The binder covers a largely helical surface of a DUF2218 domain-containing protein from Qipengyuania citrea, where arginines, histidines and a lysine lie beside exposed hydrophobic side chains and neighboring loops.

Target sequence: MTVVSQARVPTPHARKYALQLGRHWQHNLAVEESGDMRRITFPRDARGAAWSGDALVTLQPEDGILLCRIEASEPGQLEGLKGAVERHVARFAFREDGLSYDWEDVASGEPGASE

Starting antibody Fv: VH: EVQLVQSGAEVKKPGASVKVSCKASGYIFINHDIYWVRQAPGQGLEWIGEIDTDFSWGNFNEKFKSRATLTVDTSTSTAYLELSSLRSEDTAVYYCARDIPLTYWGQGTLVTVSS VL: DIQMTQSPSSLSASVGDRVTITCKASQNIDDDVAWFQQKPGKAPKGLIRSASSLLSGVPSRFSGSGSGTDFTLTISSLQPEDFATYYCQQYDDTPLTFGQGTKVEIK

Modelled complex:
């Protein structure tokens, strides 16, 4: 069972954040690249947890937007990763007046959710 | 105020280990990574490694990877560097720092390795 | 590994002088450069990040420029408190690396 959420984060620095996080996490996690997109696999046992499955975090820079998508095995894993994404982007977001995350939980496999 | 307060000076013999602490205050500890840098007497700055305080994952300069251990205790907001198999060339001031680039620095810990 | 070559190694200057320090990266690092000031017996202090963004509390006489491989720190009018060693640092990729430093001494 997969639970999904995504956020469209307005920022002119979307590409930079995606690339910086990909480089940060690649030392400990599997990171897939496609152009400027980064997809990071978070193991089910990260932070000592025992989730039912791995999670995927996709960071897709678009014009003026960082699209953040989380596909998790359980709601608790999903909520934890929302926090992790926000905390880790903030490490690079010193040029921002604050970033706005509008997380929208979506049903697994919805057509618009994978765009 | 962001503060990073490090443990006191250490004198060690070759072959020993040292563990330097870095207690953070004035911010939410897991929101920022901790970096470790050293400076030998009269020399420049050398990056040892970094630890993701959210996930407790380290990333190391290959030069130190076999001898360095980075850990955190989130309950006390403290990061630790342990360096083993000490040699005289490990004599240096060891700094912890927060953020990338390294904006907040601890006061430094002098480690002297001599026979 | 990304090498940061800093020049000059030292310079002598008078109060009021314009000082320029350069740093060259061994590969394109976009604007992922920071500059630090260090006084004897003290931890380094951040001045600039992202090649040109002045950190909070840093006097406006400090400025940075460059992108790609060539970067410059400029002090427009040197003050007595500016005599120190300056380092550039890249944070594009690990290992994080520093220039060897530039000692600015009073003439």
């Amino acid at each position: 069972m997969t639970v999904v959420s995504q956020a469209r984060v307005p920022t002119p620095h979307a590409r930079k954040y995606a690339l910086q996080l990909g480089r940060h996490w690649q030392h400990n996690l599997a990171v897939e690249e496609s152009g400027d997109m980064r997809r990071i696999t978070f193991p089910r046992d990260a932070r000592g947890a025992a989730w039912s499955g791995d999670a995927l975090v996709t960071l897709q820079p678009e014009d003026g937007i960082l699209l953040c998508r989380i596909e998790a095995s359980e709601p608790g894993q999903l909520e934890g990763l929302k926090g992790a994404v926000e905390r880790h982007v903030a490490r690079f977001a010193f040029r921002e007046d604050g970033l706005s995350y509008d997380w929208e939980d979506v049903a697994s496999g919805e057509p618009g959710a994978s765009e | 105020e962001v503060q990073l307060v490090q443990s006191g000076a250490e004198v060690k013999k070759p072959g020993a280990s040292v563990k330097v602490s870095c207690k953070a205050s004035g911010y939410i500890f897991i929101n920022h990574d901790i970096y470790w840098v050293r400076q030998a007497p009269g020399q420049g700055l050398e990056w040892i490694g970094e630890i993701d305080t959210d996930f407790s994952w380290g990333n190391f300069n290959e030069k130190f990877k076999s001898r360095a251990t980075l850990t955190v205790d989130t309950s006390t907001s403290t990061a630790y560097l342990e360096l083993s198999s000490l040699r005289s060339e490990d004599t240096a001031v060891y700094y912890c720092a927060r953020d990338i680039p390294l904006t907040y620095w601890g006061q430094g810990t002098l480690v002297t390795v001599s026979s | 590994d990304i090498q940061m070559t800093q020049s000059p190694s030292s310079l002598s200057a008078s109060v009021g002088d314009r000082v320029t320090i350069t740093c060259k990266a061994s590969q394109n690092i976009d604007d992922d450069v920071a500059w630090f000031q260090q006084k004897p017996g003290k931890a380094p202090k951040g001045l600039i990040r992202s090649a040109s963004s002045l950190l909070s509390g840093v006097p406006s006489r400090f400025s940075g420029s460059g992108s790609g491989t060539d970067f410059t720190l400029t002090i427009s009018s040197l003050q007595p408190e500016d005599f120190a060693t300056y380092y550039c640092q890249q944070y594009d990729d690990t290992p994080l690396t520093f220039g060897q430093g530039t000692k600015v001494e009073i003439k």

Residues are numbered sequentially along each chain. All structures and changes in binding come from computation, not measurement. Each mutant is made from, and compared with, the best design so far, called the reference.

The first mutant combines heavy-chain G58P with light-chain L96F. G58 only grazes target N28, and L96 has no lasting contact. The pair likely makes a tighter binder than the start, and becomes the reference. P58 forms a backbone hydrogen bond to N28, heavy-chain W57 reaches target P43, and F96 stays off the target. Proline may steady the loop, although neither replacement is tested alone.

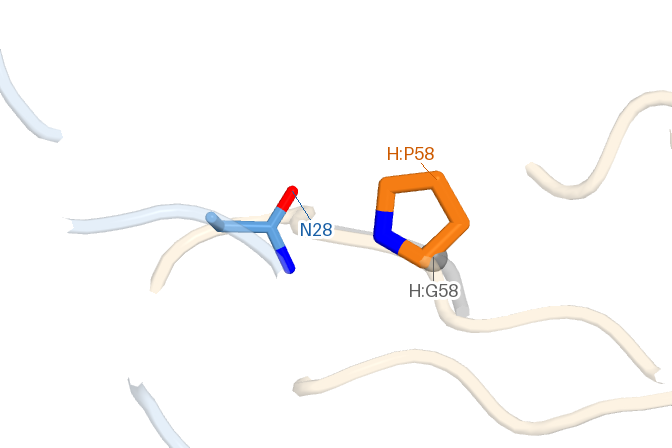
Heavy-chain G58P beside target N28, with the old side chain gray, the new one orange and target residues blue. Throughout, dashed lines are the polar contacts of just the one model drawn; the description keeps to bonds found in a majority of the models.

Heavy-chain D52S and D54N come next. D52 hydrogen-bonds to target H24 and H88, while D54 forms salt bridges with target R47 and R87. The predicted effect is strongly unfavorable. No reliable bound structure emerges, but removing two carboxylates from so basic a patch is a plausible cause.

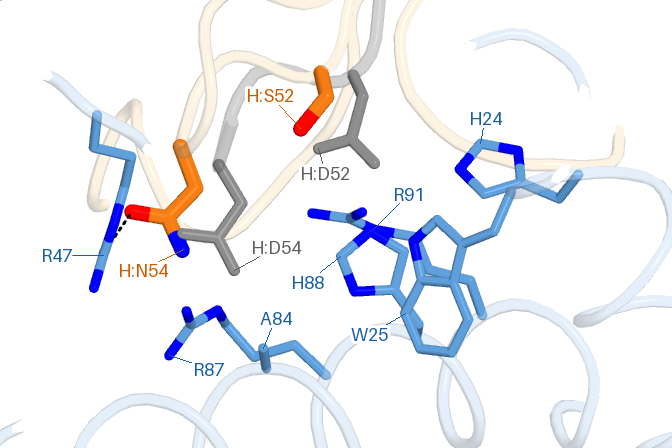
Heavy-chain D52S and D54N with target H24, R47, R87 and H88.

Heavy-chain P101S changes a CDR-H3 residue with no persistent target contact. This replacement raises predicted affinity and joins the reference. Serine merely brushes target F94, but heavy-chain I100 now rests against F94, heavy-chain T53 hydrogen-bonds to target R91, and light-chain D30 pairs with target K16. The gain is probably indirect, with a freer loop letting the binder settle.

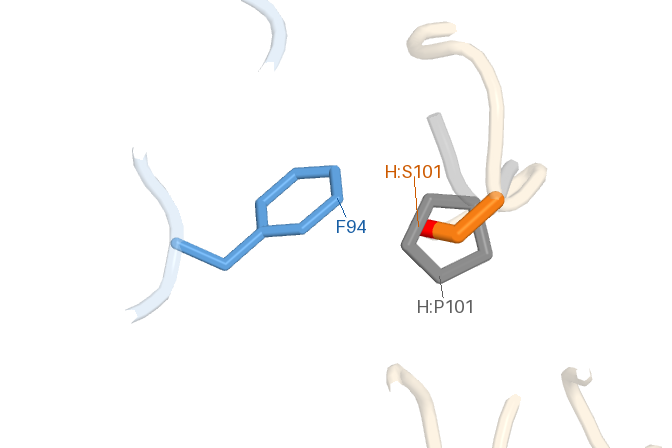
Heavy-chain P101S near target F94.

Heavy-chain D52H is paired with light-chain D32N, altering the partner of target H24 and H88 and a salt bridge to target K16. The mutant is expected to be far looser than the reference. H52 touches H24 without the aspartate's hydrogen bonds, N32 bonds to target Q20 instead, and light-chain D30 also loses K16. Either site could account for the loss.

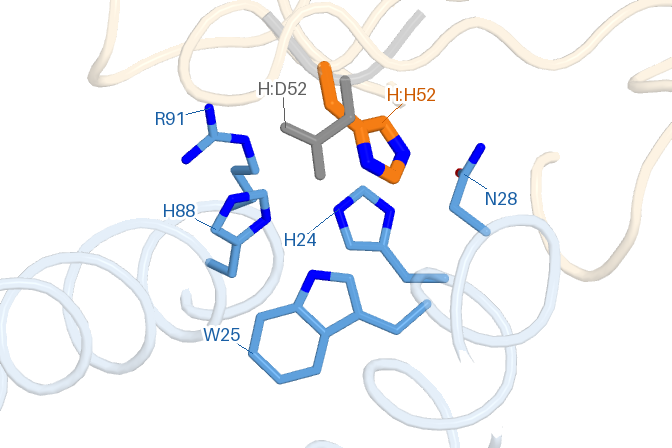
Heavy-chain D52H with target H24, H88 and R91.

Heavy-chain D33 forms a salt bridge with target R91, and light-chain D31 with target K16 and R95. With heavy-chain D33N and light-chain D31N, modelled association is strongly disfavored. N33 hydrogen-bonds to R91 and N31 to K16. The amides preserve shape, but their hydrogen bonds apparently cannot make up for the lost charge.

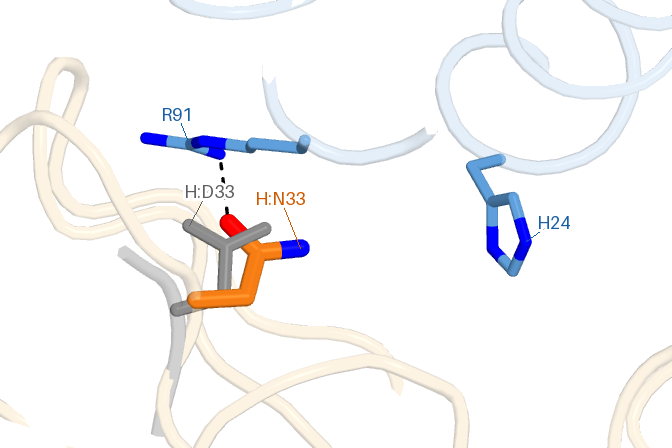
Heavy-chain D33N with target H24 and R91.

Heavy-chain D52E lengthens the acid between target H24 and H88, while light-chain D30S removes one paired with target K16. This mutant shows greatly reduced binding in the prediction. E52 touches both histidines but hydrogen-bonds only to H88, and S30 holds K16 by a neutral hydrogen bond. Glutamate may be too long here, though the lost light-chain charge could also be responsible.

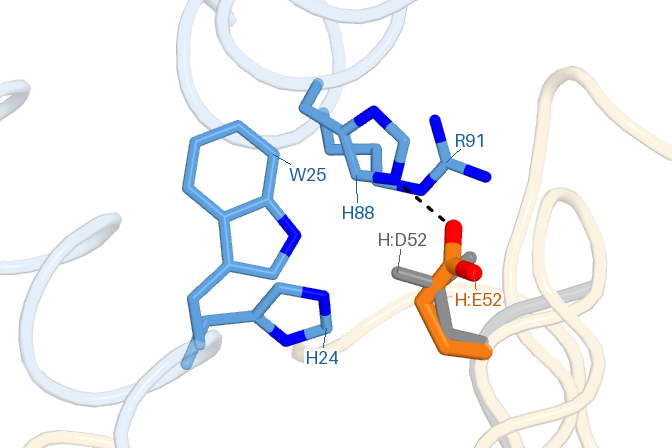
Heavy-chain D52E with target H24 and H88.

Heavy-chain D33T and light-chain S50D replace the salt-bridge partner of target R91 and a serine hydrogen-bonded to target R95. Together they likely make a much looser binder. T33 keeps only a hydrogen bond to R91, and D50 finds no stable contact. An acid placed near an arginine evidently need not pair with it.

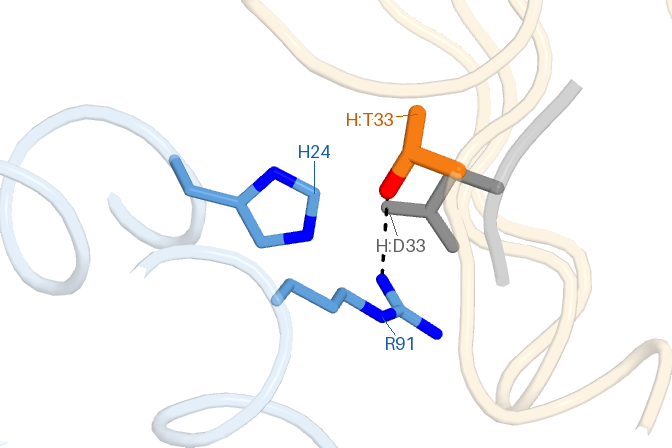
Heavy-chain D33T with target H24 and R91.

Heavy-chain F55T and W57H shrink two aromatic residues in CDR-H2. F55 nestles among target F42, A46, R47, A84 and H88, and W57 lies against target N28, L29, F42 and P43. The computed effect is highly unfavorable. T55 scarcely reaches R47, and H57 retains just N28 and L29. Emptying the phenylalanine's pocket probably sacrifices much buried surface, though both replacements may contribute.

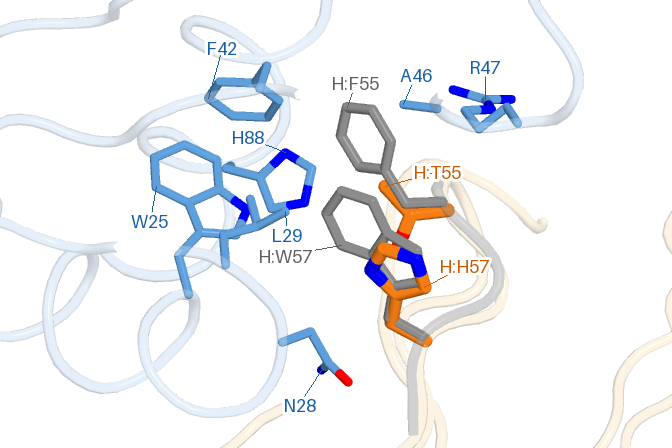
Heavy-chain F55T and W57H with target N28, L29, F42, A46, R47 and H88.

Heavy-chain D33Q changes the salt-bridge partner of target R91 on its own. It lowers predicted affinity. Glutamine still lies against R91 and hydrogen-bonds to it, and nothing else shifts appreciably. As with asparagine and threonine, the missing negative charge is the likely cause.

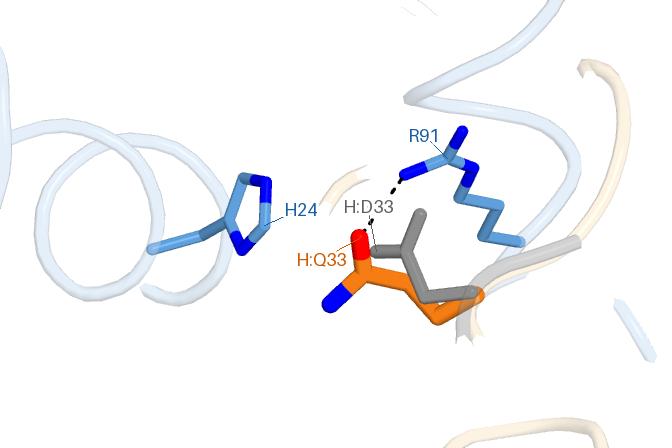
Heavy-chain D33Q with target H24 and R91.

Heavy-chain W57Y alters the ring against target N28, L29, F42 and P43, and light-chain D31E lengthens the acid bridging target K16 and R95. The mutant is predicted to be tighter and becomes the reference. Y57 keeps only N28 and L29, and E31 just skims R95. Light-chain D93 gains contact with target R23, but heavy-chain T53 and light-chain S50 lose their hydrogen bonds. These contacts do not explain the gain, which cannot be assigned to either replacement.

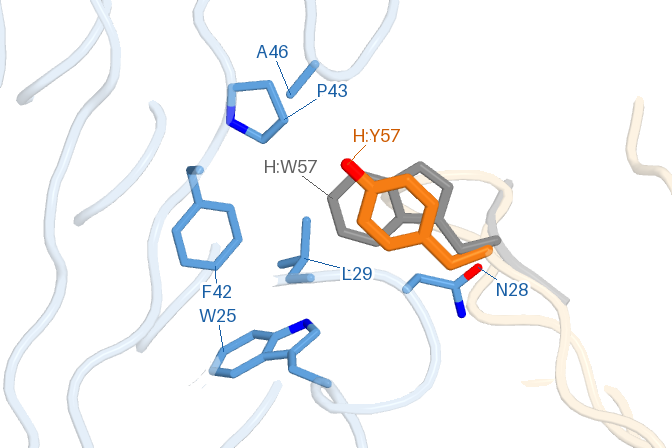
Heavy-chain W57Y with target N28, L29, F42 and P43.

Heavy-chain D33M removes the acid at target R91, and light-chain S50Q enlarges a residue now only lightly touching target F94 and R95. Predicted association is heavily disfavored relative to the reference. M33 lies against target H24 and R91, and Q50 fits against F94 and R95, with a backbone hydrogen bond to the latter. The added packing seems not to repay the salt bridges lost at R91 and between light-chain D92 and target R23.

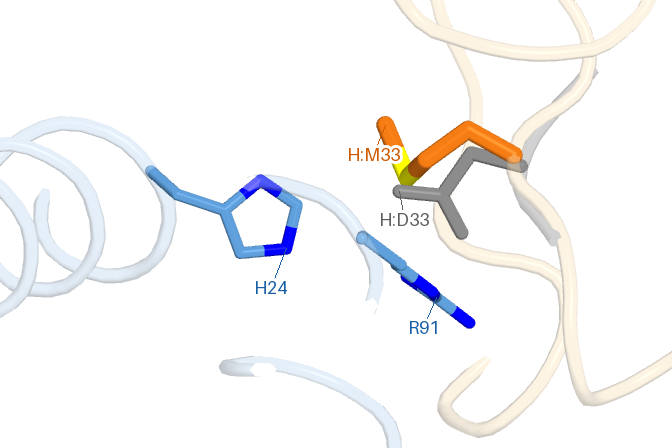
Heavy-chain D33M with target H24 and R91.

Heavy-chain T53N changes a residue that now only grazes target R91. The mutant shows reduced binding in the model. Asparagine makes no lasting contact, and so small a difference explains little. The branched threonine may help shape the loop between heavy-chain D52 and D54.

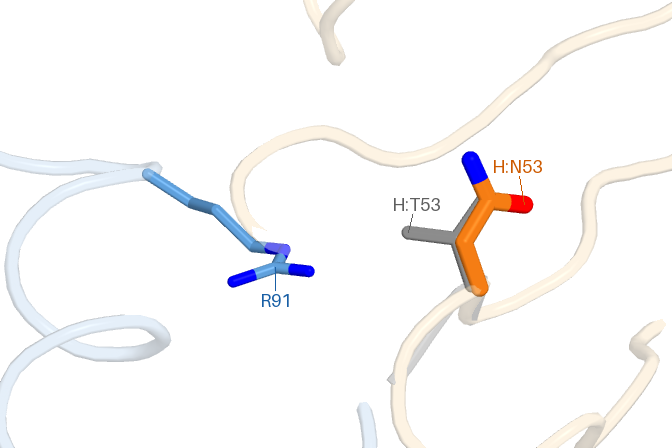
Heavy-chain T53N near target R91.

Heavy-chain D33W and D54W put large rings in place of the acids paired with target R91, R47 and R87. They likely make a far looser binder. W33 spreads over target H24, H88 and R91, and W54 over R47, R87 and H88. New polar contacts appear elsewhere, but both acids' salt bridges vanish and heavy-chain D52 loses its hydrogen bond to H24. Bulk appears a poor substitute for charge here.

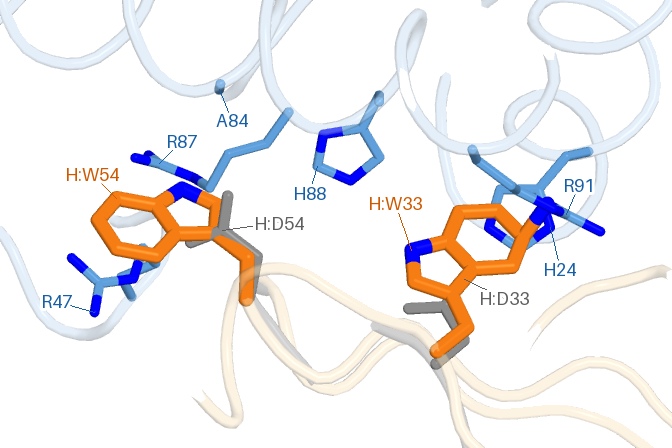
Heavy-chain D33W and D54W with target H24, R47, R87, H88 and R91.

Heavy-chain D54P and Y57M replace the acid bridging target R47 and R87 and the ring against target N28 and L29. The prediction is strongly unfavorable. The complex cannot be modelled with confidence, so any reason is tentative: proline removes the charge and may also distort CDR-H2.

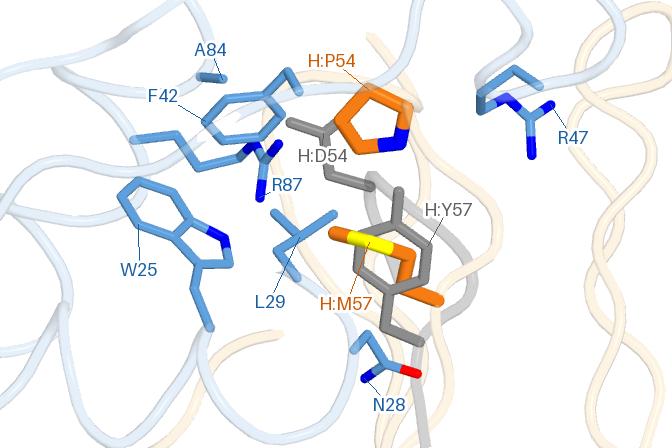
Heavy-chain D54P and Y57M with target N28, L29, R47 and R87.

Heavy-chain D33F and Y57F exchange the partner of target R91 and the tyrosine beside target N28 and L29 for phenylalanines. The pair sharply lowers predicted affinity. F33 contacts target H24, H88 and R91, and F57 adds target W25, but light-chain D92 loses its salt bridge to target R23. Uncharged residues at position 33 fare badly throughout, so the tyrosine's hydroxyl need not be the reason.

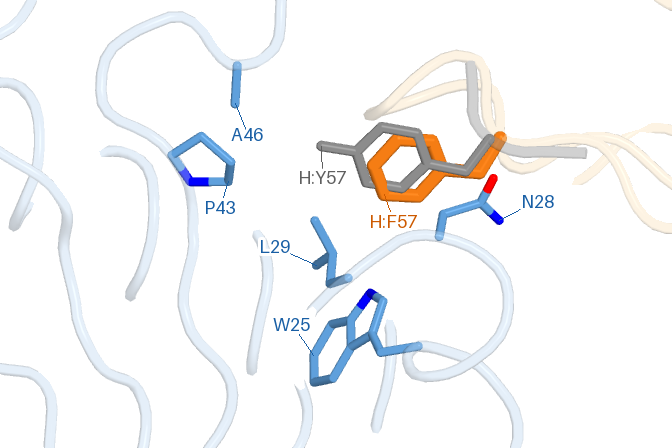
Heavy-chain Y57F with target W25, N28 and L29.

The best design overall carries heavy-chain W57Y, G58P and P101S with light-chain D31E and L96F. Its interface is modelled with confidence, and it is predicted to bind far better than the start.

Final sequence: VH: EVQLVQSGAEVKKPGASVKVSCKASGYIFINHDIYWVRQAPGQGLEWIGEIDTDFSYPNFNEKFKSRATLTVDTSTSTAYLELSSLRSEDTAVYYCARDISLTYWGQGTLVTVSS VL: DIQMTQSPSSLSASVGDRVTITCKASQNIDEDVAWFQQKPGKAPKGLIRSASSLLSGVPSRFSGSGSGTDFTLTISSLQPEDFATYYCQQYDDTPFTFGQGTKVEIK

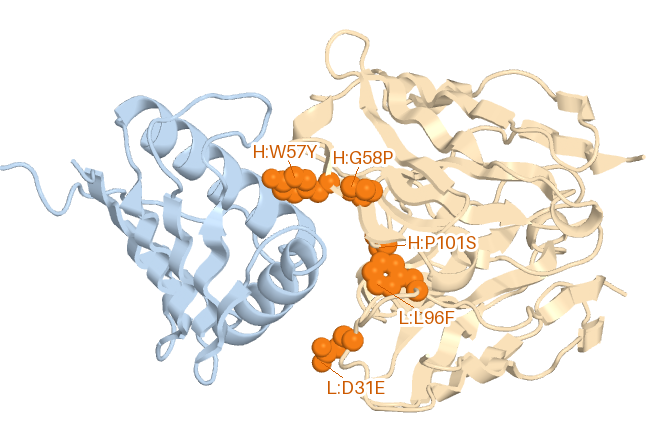
The final complex, with the target pale blue, the binder pale orange and side chains that differ from the start as orange spheres.

The predictions favor a binder that meets this basic surface with well-placed carboxylates. The clearest case is heavy-chain D33 against target R91. Aspartate also appears preferred at heavy-chain 52, between target H24 and H88, and at 54, between target R47 and R87, although these positions are changed only alongside others. Light-chain D30, D32 and D92 supply charge toward target K16, with D92 also reaching R23.

Around the acids, the models favor heavy-chain F55 in the pocket by target F42 and A84, tyrosine at heavy-chain 57 against target N28 and L29, and heavy-chain I100 against target F92 and F94. In the heavy-chain loops they favor threonine at 53, serine at 101 and, less certainly, proline at 58. They argue against neutralizing the central acids, trading them for hydrophobic bulk or shrinking F55, even when the replacements make new contacts.